Mutating a helical minibinder against a death domain-containing protein

The starting design was a 66-residue minibinder that laid two helices across a mostly helical site on a death domain-containing protein from Haloarculaceae. All structures and binding outcomes described here are computational predictions, and none comes from an experiment.

Target sequence, possibly one domain of the protein: MDPLTPFDDDLIEQAAAEAGLDAVTLRERLVDHHDHAATTPGIDELVMEWRRFLPYEPLVERTADAYLLAVESSIWTEFGQQLSLSDTELRAIKSVHDAQARRVVDGSNFDGYDAMVLRR

Starting binder sequence: SEKELVLELYRELRRLIVEAVEAYKEALRERGFSEEEVRALGAEAYKALRPLANEIVQAFKAALRQ

Structure prediction before any mutation:
Amino acid sequence: MDPLTPFDDDLIEQAAAEAGLDAVTLRERLVDHHDHAATTPGIDELVMEWRRFLPYEPLVERTADAYLLAVESSIWTEFGQQLSLSDTELRAIKSVHDAQARRVVDGSNFDGYDAMVLRR
Amino acid sequence: SEKELVLELYRELRRLIVEAVEAYKEALRERGFSEEEVRALGAEAYKALRPLANEIVQAFKAALRQ
């Protein structure tokens, strides 16, 4: 299964252009984020952990292809540190997730949080 | 490899943090806190402890570079 299945190609291309990144590089970074979540400890386990312990409901929507999540910015920062992402790379990844999530659900679901899309 | 060992450390630290929060919540229940109070205090503990897995891993990687 392609880990990028939840993402529209045009959103990835647009985010790469806006960030001054090669689109192939951005796709690789999106896969790196997915693979980290899938192995530490696993996508379903991570979503379940956040739903169990966070003081709010992080699961905004469950589609056939994805979990749509609202997370604190510190969660994204930690992924960036674990993956050794530049600030530019992290911002670009976050913008793809935000744009894709907002194509699926109303953006008010993410007020005060950052969107994250994990393939299920 | 070194990358694999670092990822294993990170996974273990995350597991231990979850276990510590669950143990804290159970200790609160034993002291008669309501489920609402247990959930709120557990969430505070989780938010405080969750970043430590990453912080410890980063410190370990910095120590290895010496």
């Amino acid at each position: 299964m392609d880990p990028l299945t939840p993402f529209d190609d045009d959103l990835i291309e647009q985010a790469a252009a806006e960030a001054g990144l090669d689109a192939v590089t951005l796709r690789e970074r999106l896969v790196d984020h997915h693979d980290h979540a899938a192995t530490t400890p696993g996508i379903d386990e991570l979503v379940m952990e956040w739903r169990r312990f966070l003081p709010y409901e992080p699961l905004v929507e469950r589609t056939a292809d994805a979990y749509l999540l609202a997370v604190e910015s510190s969660i994204w920062t930690e992924f960036g540190q674990q993956l050794s992402l530049s600030d530019t790379e992290l911002r670009a990844i976050k913008s793809v997730h935000d744009a894709q999530a907002r194509r699926v659900v109303d953006g008010s679901n993410f007020d005060g949080y950052d969107a994250m899309v994990l393939r299920r | 490899s070194e990358k694999e060992l670092v990822l294993e450390l990170y996974r273990e630290l995350r597991r231990l943090i979850v276990e510590a929060v669950e143990a804290y919540k159970e200790a609160l229940r034993e002291r008669g806190f309501s489920e609402e109070e247990v959930r709120a205090l557990g969430a505070e503990a989780y938010k405080a402890l969750r970043p430590l897995a990453n912080e410890i891993v980063q410190a370990f990687k910095a120590a290895l570079r010496q």

On the binder's first helix, V18, V21 and E22 gathered around target F53, while R14 and E22 formed salt bridges with target E49 and R52, respectively. Binder Y10 and R11 met the region around target T39 and T40. On the second helix, Y46 lay against target E49, F53 and L54, and binder A43 and K47 rested on target P55. Binder K47, R50 and N54 made polar contacts along the target stretch from E72 to Q82. Each variant was built on the current lead, the best design up to that point.

The first variant carried K61M, replacing a second-helix lysine that grazed target Q81, Q82 and S84. In sum, the prediction was a setback, and the starting design stayed. Methionine found no lasting partner, and binder N54 stopped packing against target E78. This polar edge of the site may suit an amine better than a hydrophobic side chain.

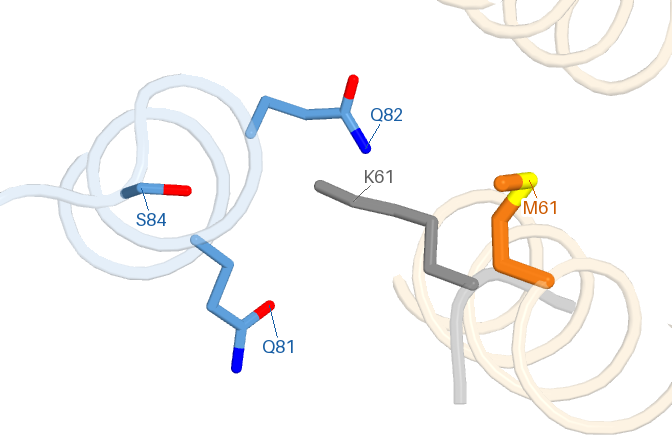
K61M is shown near target Q81, Q82 and S84, with the old side chain gray, the new one orange and target residues blue. Dashes in these pictures mark polar contacts in a single prediction; only those that persist from model to model count as bonds in the text.

A27S changed a first-helix alanine that had no stable contact with the target. The variant was predicted to come out ahead, and it became the current lead. Serine made no stable contact either, so the interface does not explain the gain.

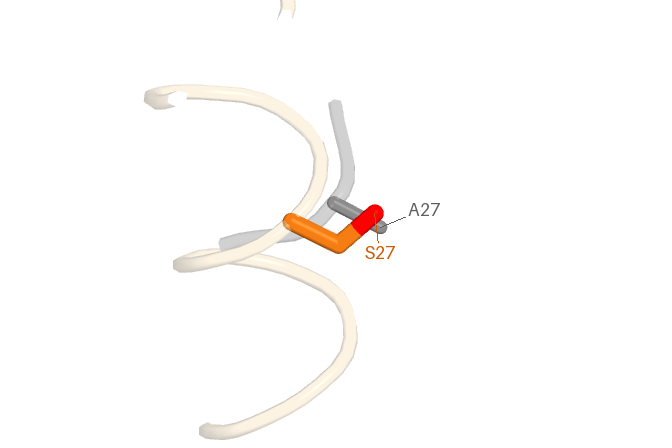
A27S is shown with no target residue near enough to draw.

Y10H and K25D came together. Binder Y10 had rested on target H36, T40 and Q82, and binder K25 had brushed target F53. The computed effect was a reduction in binding, and both were dropped. Histidine added a hydrogen bond to target Q82 but no longer reached H36, and binder E22 lost its packing on target F53. Aspartate still only brushed that ring. Its poor helix-forming tendency may have contributed, though neither mutation was tested alone.

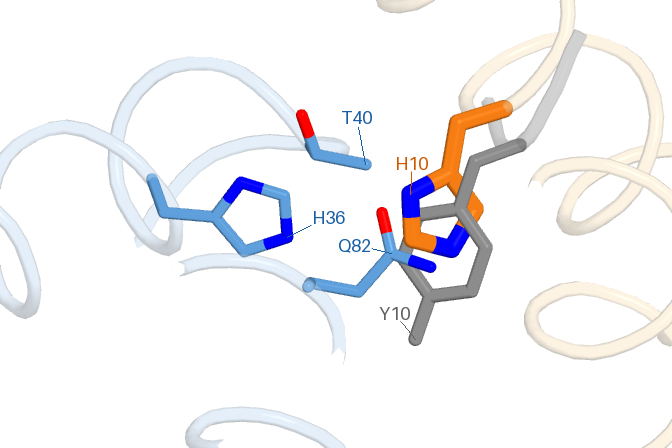
Y10H is shown with target H36, T40 and Q82.

The next variant combined R11Q, V18I and P51K. Binder R11 had hydrogen-bonded to the backbone of target T39, V18 had leaned on target E49 and F53, and P51 had skimmed target E78. The prediction placed it below the current lead. All three replacements kept those contacts, and binder Y46 even gained a hydrogen bond to target W50, leaving no evident cause for the decline.

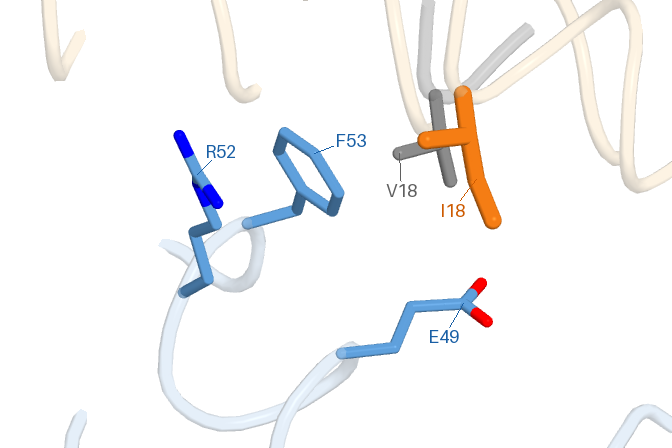
V18I is shown with target E49, R52 and F53.

V21Y and K25W put aromatic rings at two positions beside target F53, which the valine had packed against and the lysine had only grazed. Against the current lead, predicted binding was far weaker. Tryptophan reached target F53, but tyrosine held no steady contact, and binder N54 lost its hydrogen bond to target Q82. Two large rings may have crowded this spot and shifted the binder.

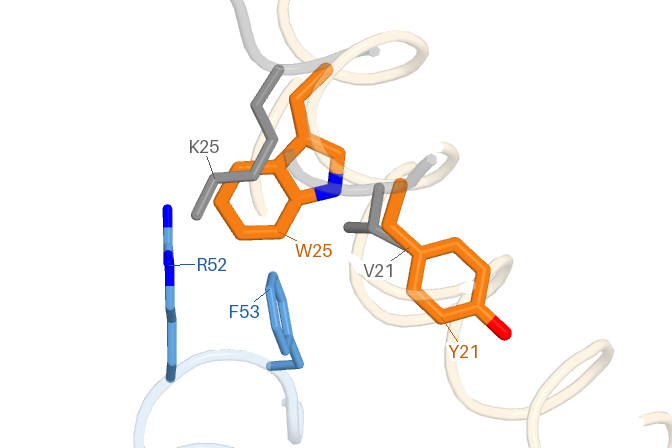
K25W and V21Y are shown with target R52 and F53.

Q58M replaced a second-helix glutamine in light contact with target Q81 and Q82. This binder was expected to bind less avidly than the current lead and was set aside. Methionine made the same faint contacts. An amide may simply be a better neighbor for two target glutamines.

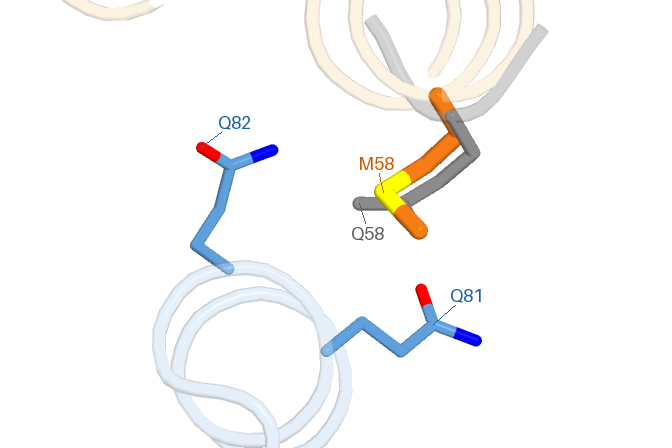
Q58M is shown with target Q81 and Q82.

R39K exchanged one positive side chain for another at a second-helix position with no regular target partner. The predicted change was neutral, and it was not adopted. Lysine also stayed free of the target, and a salt bridge between binder R50 and target E72 disappeared at no apparent cost.

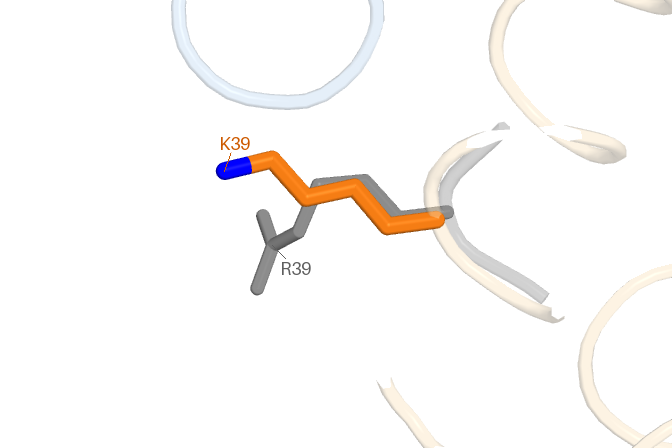
R39K is shown without target residues, none being close enough.

E22W and N54R altered one residue on each helix. Binder E22 had paired with target R52 and touched F53, while binder N54 had lain against target E78 and hydrogen-bonded to Q81 and Q82. The variant was predicted to fall far behind the current lead. It could not be placed reliably on the target, so its contacts are unknown. Swapping two polar anchors for bulkier side chains may have been too disruptive.

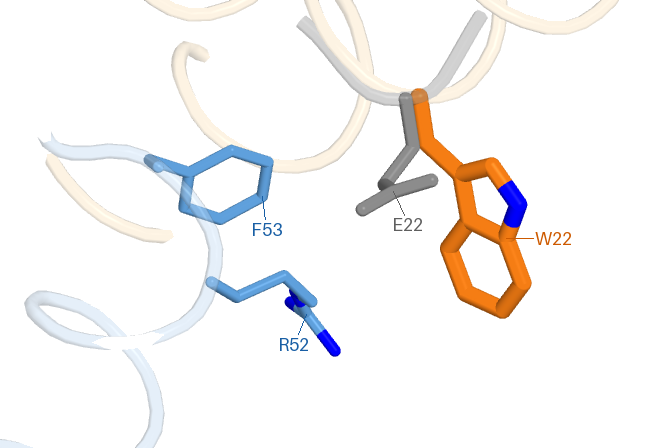
E22W is shown near target R52 and F53, with the variant laid onto the earlier design's pose.

V18I returned, now with R29E. Binder V18 had sat against target E49 and F53, whereas R29, farther along the first helix, had no settled contact. The computed effect on binding was an improvement, and the pair joined A27S in the current lead. Isoleucine kept the same partners, and glutamate gained none. Fuller packing on target F53 or a change in overall charge could be responsible, but the two were not separated, and V18I had earlier been part of a losing combination.

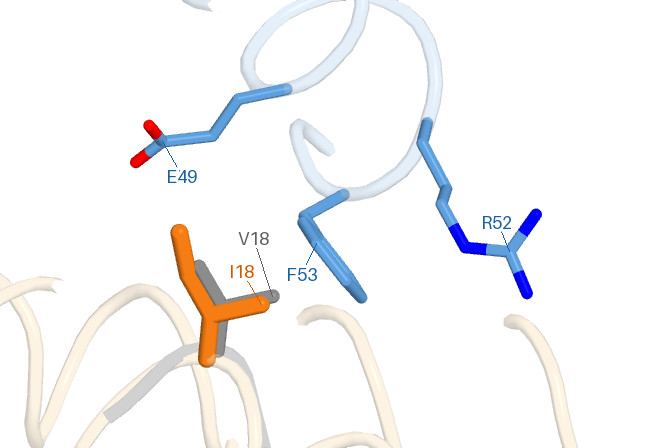
V18I is shown beside target E49, R52 and F53.

E12I and K25M made two first-helix positions hydrophobic. Binder E12 had no lasting partner, and binder K25 now sat close to the like charge of target R52. The prediction put this variant about level with the current lead, and neither mutation was kept. Methionine settled against target F53, while isoleucine stayed off the target. Any benefit from removing the repulsion was apparently small or offset by the other change.

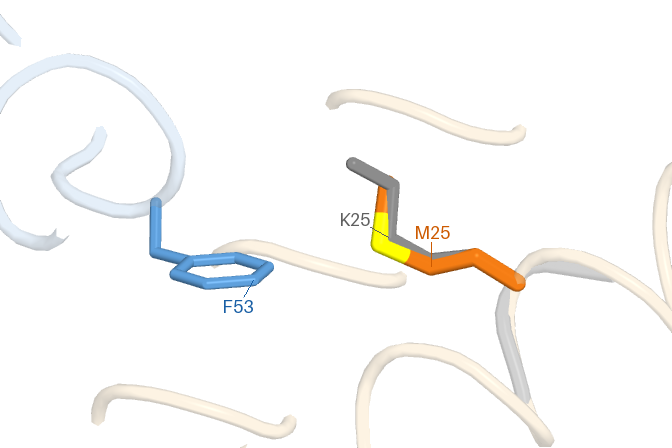
K25M is shown with target F53.

Q58M was then tried on the newer lead, where the glutamine still only skimmed target Q81 and Q82. Compared with that lead, modelled binding was weaker. This time methionine did pack against target Q81. Two losses for the mutation on its own suggest that this position prefers a polar side chain to added hydrophobic contact.

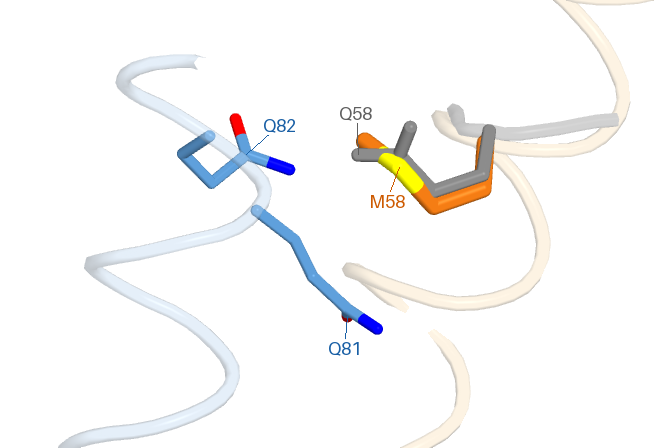
Q58M is shown beside target Q81 and Q82.

A48G was paired with K61M. Binder A48 had no regular contact with the target, and binder K61 lightly touched target Q81 and S84. This binder was expected to bind far less avidly than the current lead. Neither new residue engaged the target, and packing was lost between binder Y10 and target H36, binder K47 and target P55, and binder N54 and target E78. K61M had already been unfavorable alone, and a flexible glycine in mid-helix may have deepened the loss.

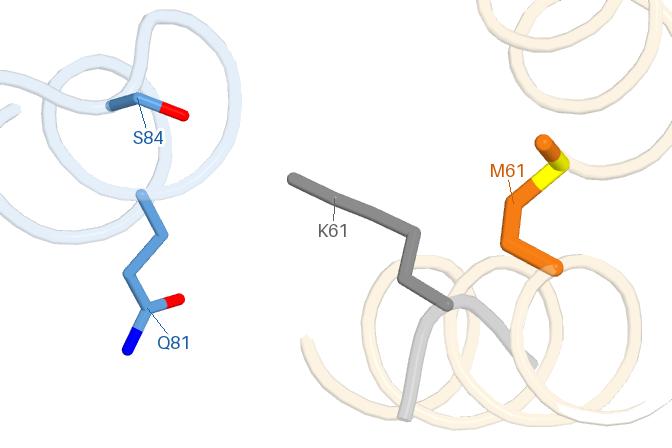
K61M is shown with target Q81 and S84.

Another variant combined Y10I, R39K and L41K. The tyrosine had covered target H36, T40 and Q82, while neither second-helix residue had a steady partner. Overall, the prediction was an improvement, and all three entered the current lead. Isoleucine kept target T40 and Q82 but gave up H36, binder K39 hydrogen-bonded to the backbone of target L54, and binder K41 stayed free. Binder E22, R50 and Q58 gained packing on target R52, E78 and Q81, respectively. A smaller hydrophobic residue at position 10 may have let the helices settle closer. No single mutation can take the credit, however, and R39K alone had been neutral.

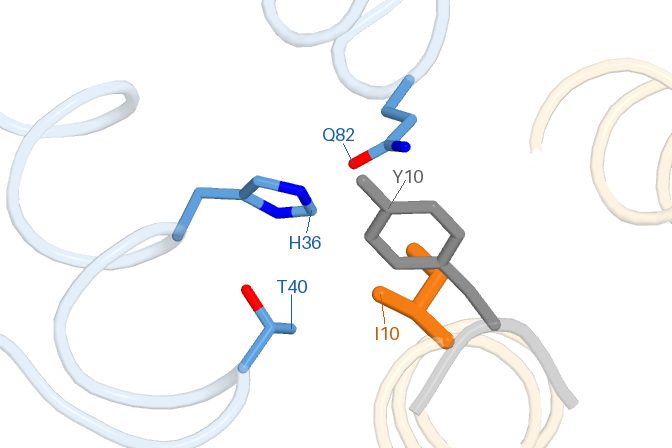
Y10I is shown with target H36, T40 and Q82.

R11F and R50K replaced two arginines. Binder R11 had bonded to the backbone of target T39. Binder R50 had formed salt bridges with target E72 and E78, a hydrogen bond to S74 and packing against I75 and E78. The variant came out far behind the current lead in the prediction. Phenylalanine traded the hydrogen bond for packing on target T40 and P41, and lysine kept only the bridge to target E78. A single amine probably cannot serve as many partners as arginine's broad guanidinium group, although R11F may share the blame.

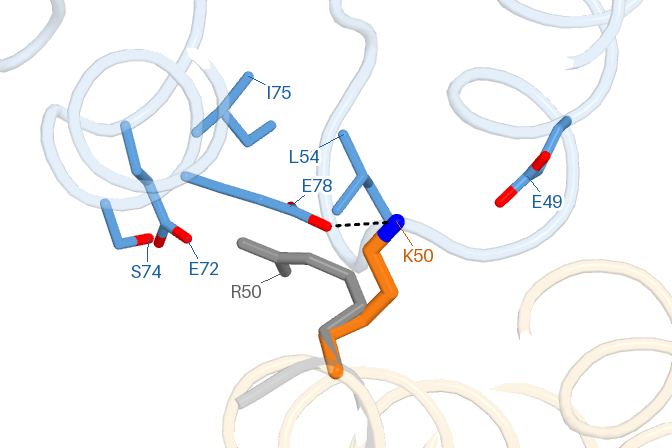
R50K is shown with target residues including E72, S74, I75 and E78.

L7F enlarged a first-helix leucine that rested on target T40. Judged against the current lead, the computed effect was a reduction in binding. Phenylalanine reached target H36 as well as T40, and binder R11 and Y46 gained contacts, but binder E22 lost its packing on target R52. The ring may have nudged the helix out of its preferred seat, so that added contact brought no benefit.

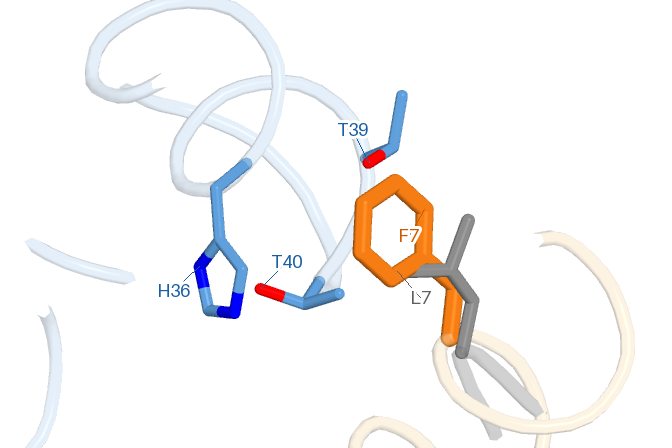
L7F is shown with target H36, T39 and T40.

R11Q came next with E30R. Binder R11 had its hydrogen bond to the backbone of target T39, and binder E30 had no stable partner. The prediction placed the pair below the current lead. Glutamine kept the bond and added packing on target T40, the new arginine stayed off the target, and binder E22 again stopped packing against target R52. The contacts give no clear cause, though every variant that removed R11 did worse, always alongside other mutations.

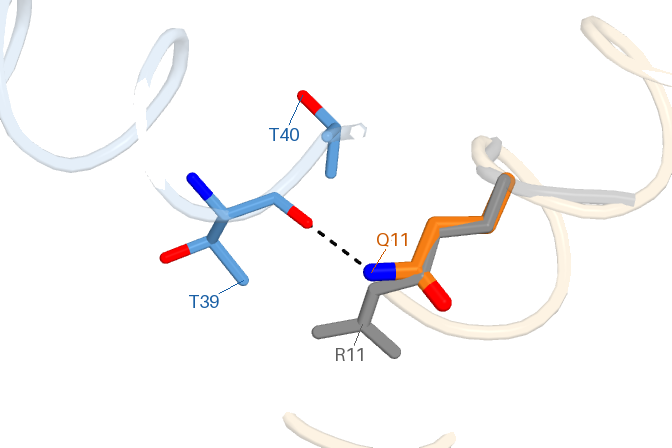
R11Q is shown with target T39 and T40.

E22H, Y46H and R65S were made together. Binder E22 had bridged to target R52 and touched F53, binder Y46 had hydrogen-bonded to target E49 while lying across E49, F53 and L54, and binder R65 had no lasting contact. Versus the current lead, predicted binding was far weaker. Binder H22 held only a hydrogen bond to target R52, binder H46 no longer reached target L54, and the serine stayed free. The lost salt bridge and the smaller ring at the center of the interface are both plausible causes.

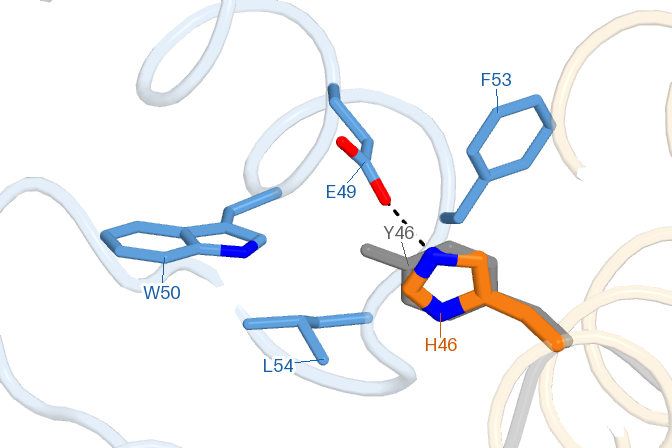
Y46H is shown with target E49, W50, F53 and L54.

K39R and K47S changed two second-helix lysines. The first had bonded to the backbone of target L54, and the second had rested on target P55 and paired with E72. This binder was expected to bind about as avidly as the current lead, which was retained. Arginine made no steady contact, and serine only brushed target P55. The lysines' contacts therefore seem to have contributed little, perhaps because they were exposed to water.

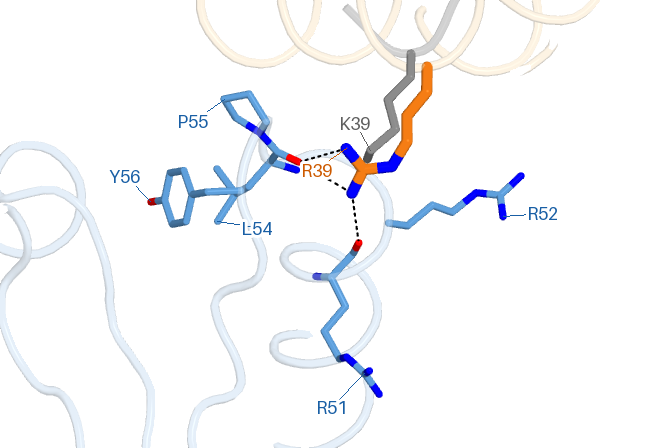
K39R is shown with target R51, R52, L54, P55 and Y56.

The best design overall carried Y10I, V18I, A27S, R29E, R39K and L41K. It was predicted to bind far better than the starting design, and its interface was modelled with confidence.

Final binder sequence: SEKELVLELIRELRRLIIEAVEAYKESLEERGFSEEEVKAKGAEAYKALRPLANEIVQAFKAALRQ

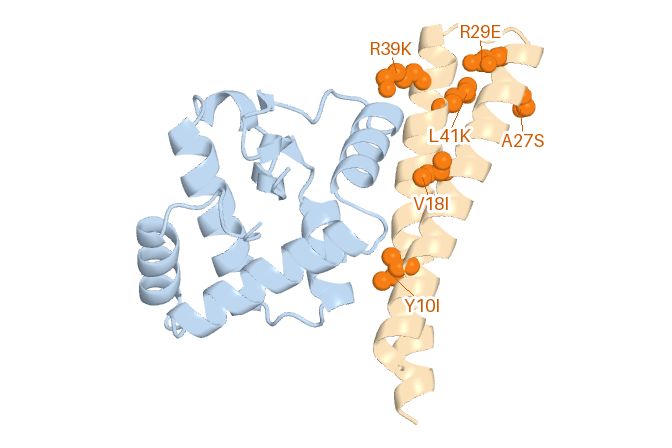
The final complex is shown with the target pale blue, the binder pale orange and the side chains that differ from the start as orange spheres.

Against this target, the predictions favor a compact hydrophobic patch around target F53, with aliphatic residues at binder positions 18 and 21 and tyrosine at 46. Complementary charges flank it: binder R14 for target E49, binder E22 for target R52, and arginine at binder position 50 for target E72 and E78. Near target T39 and T40, the favored design has leucine at 7, isoleucine at 10 and arginine at 11. The edge formed by target Q81, Q82 and S84 appears to suit hydrogen-bonding side chains, supplied by binder N54, Q58 and K61. Binder positions 39 and 47 seem more tolerant.

The clearest things to avoid, each tested alone, are methionine at binder position 58 or 61 and phenylalanine at 7. With less certainty about the individual mutations, the predictions also disfavor crowding target F53 with large rings, putting glycine in the middle of the second helix, and replacing binder E22, Y46, R50 or N54.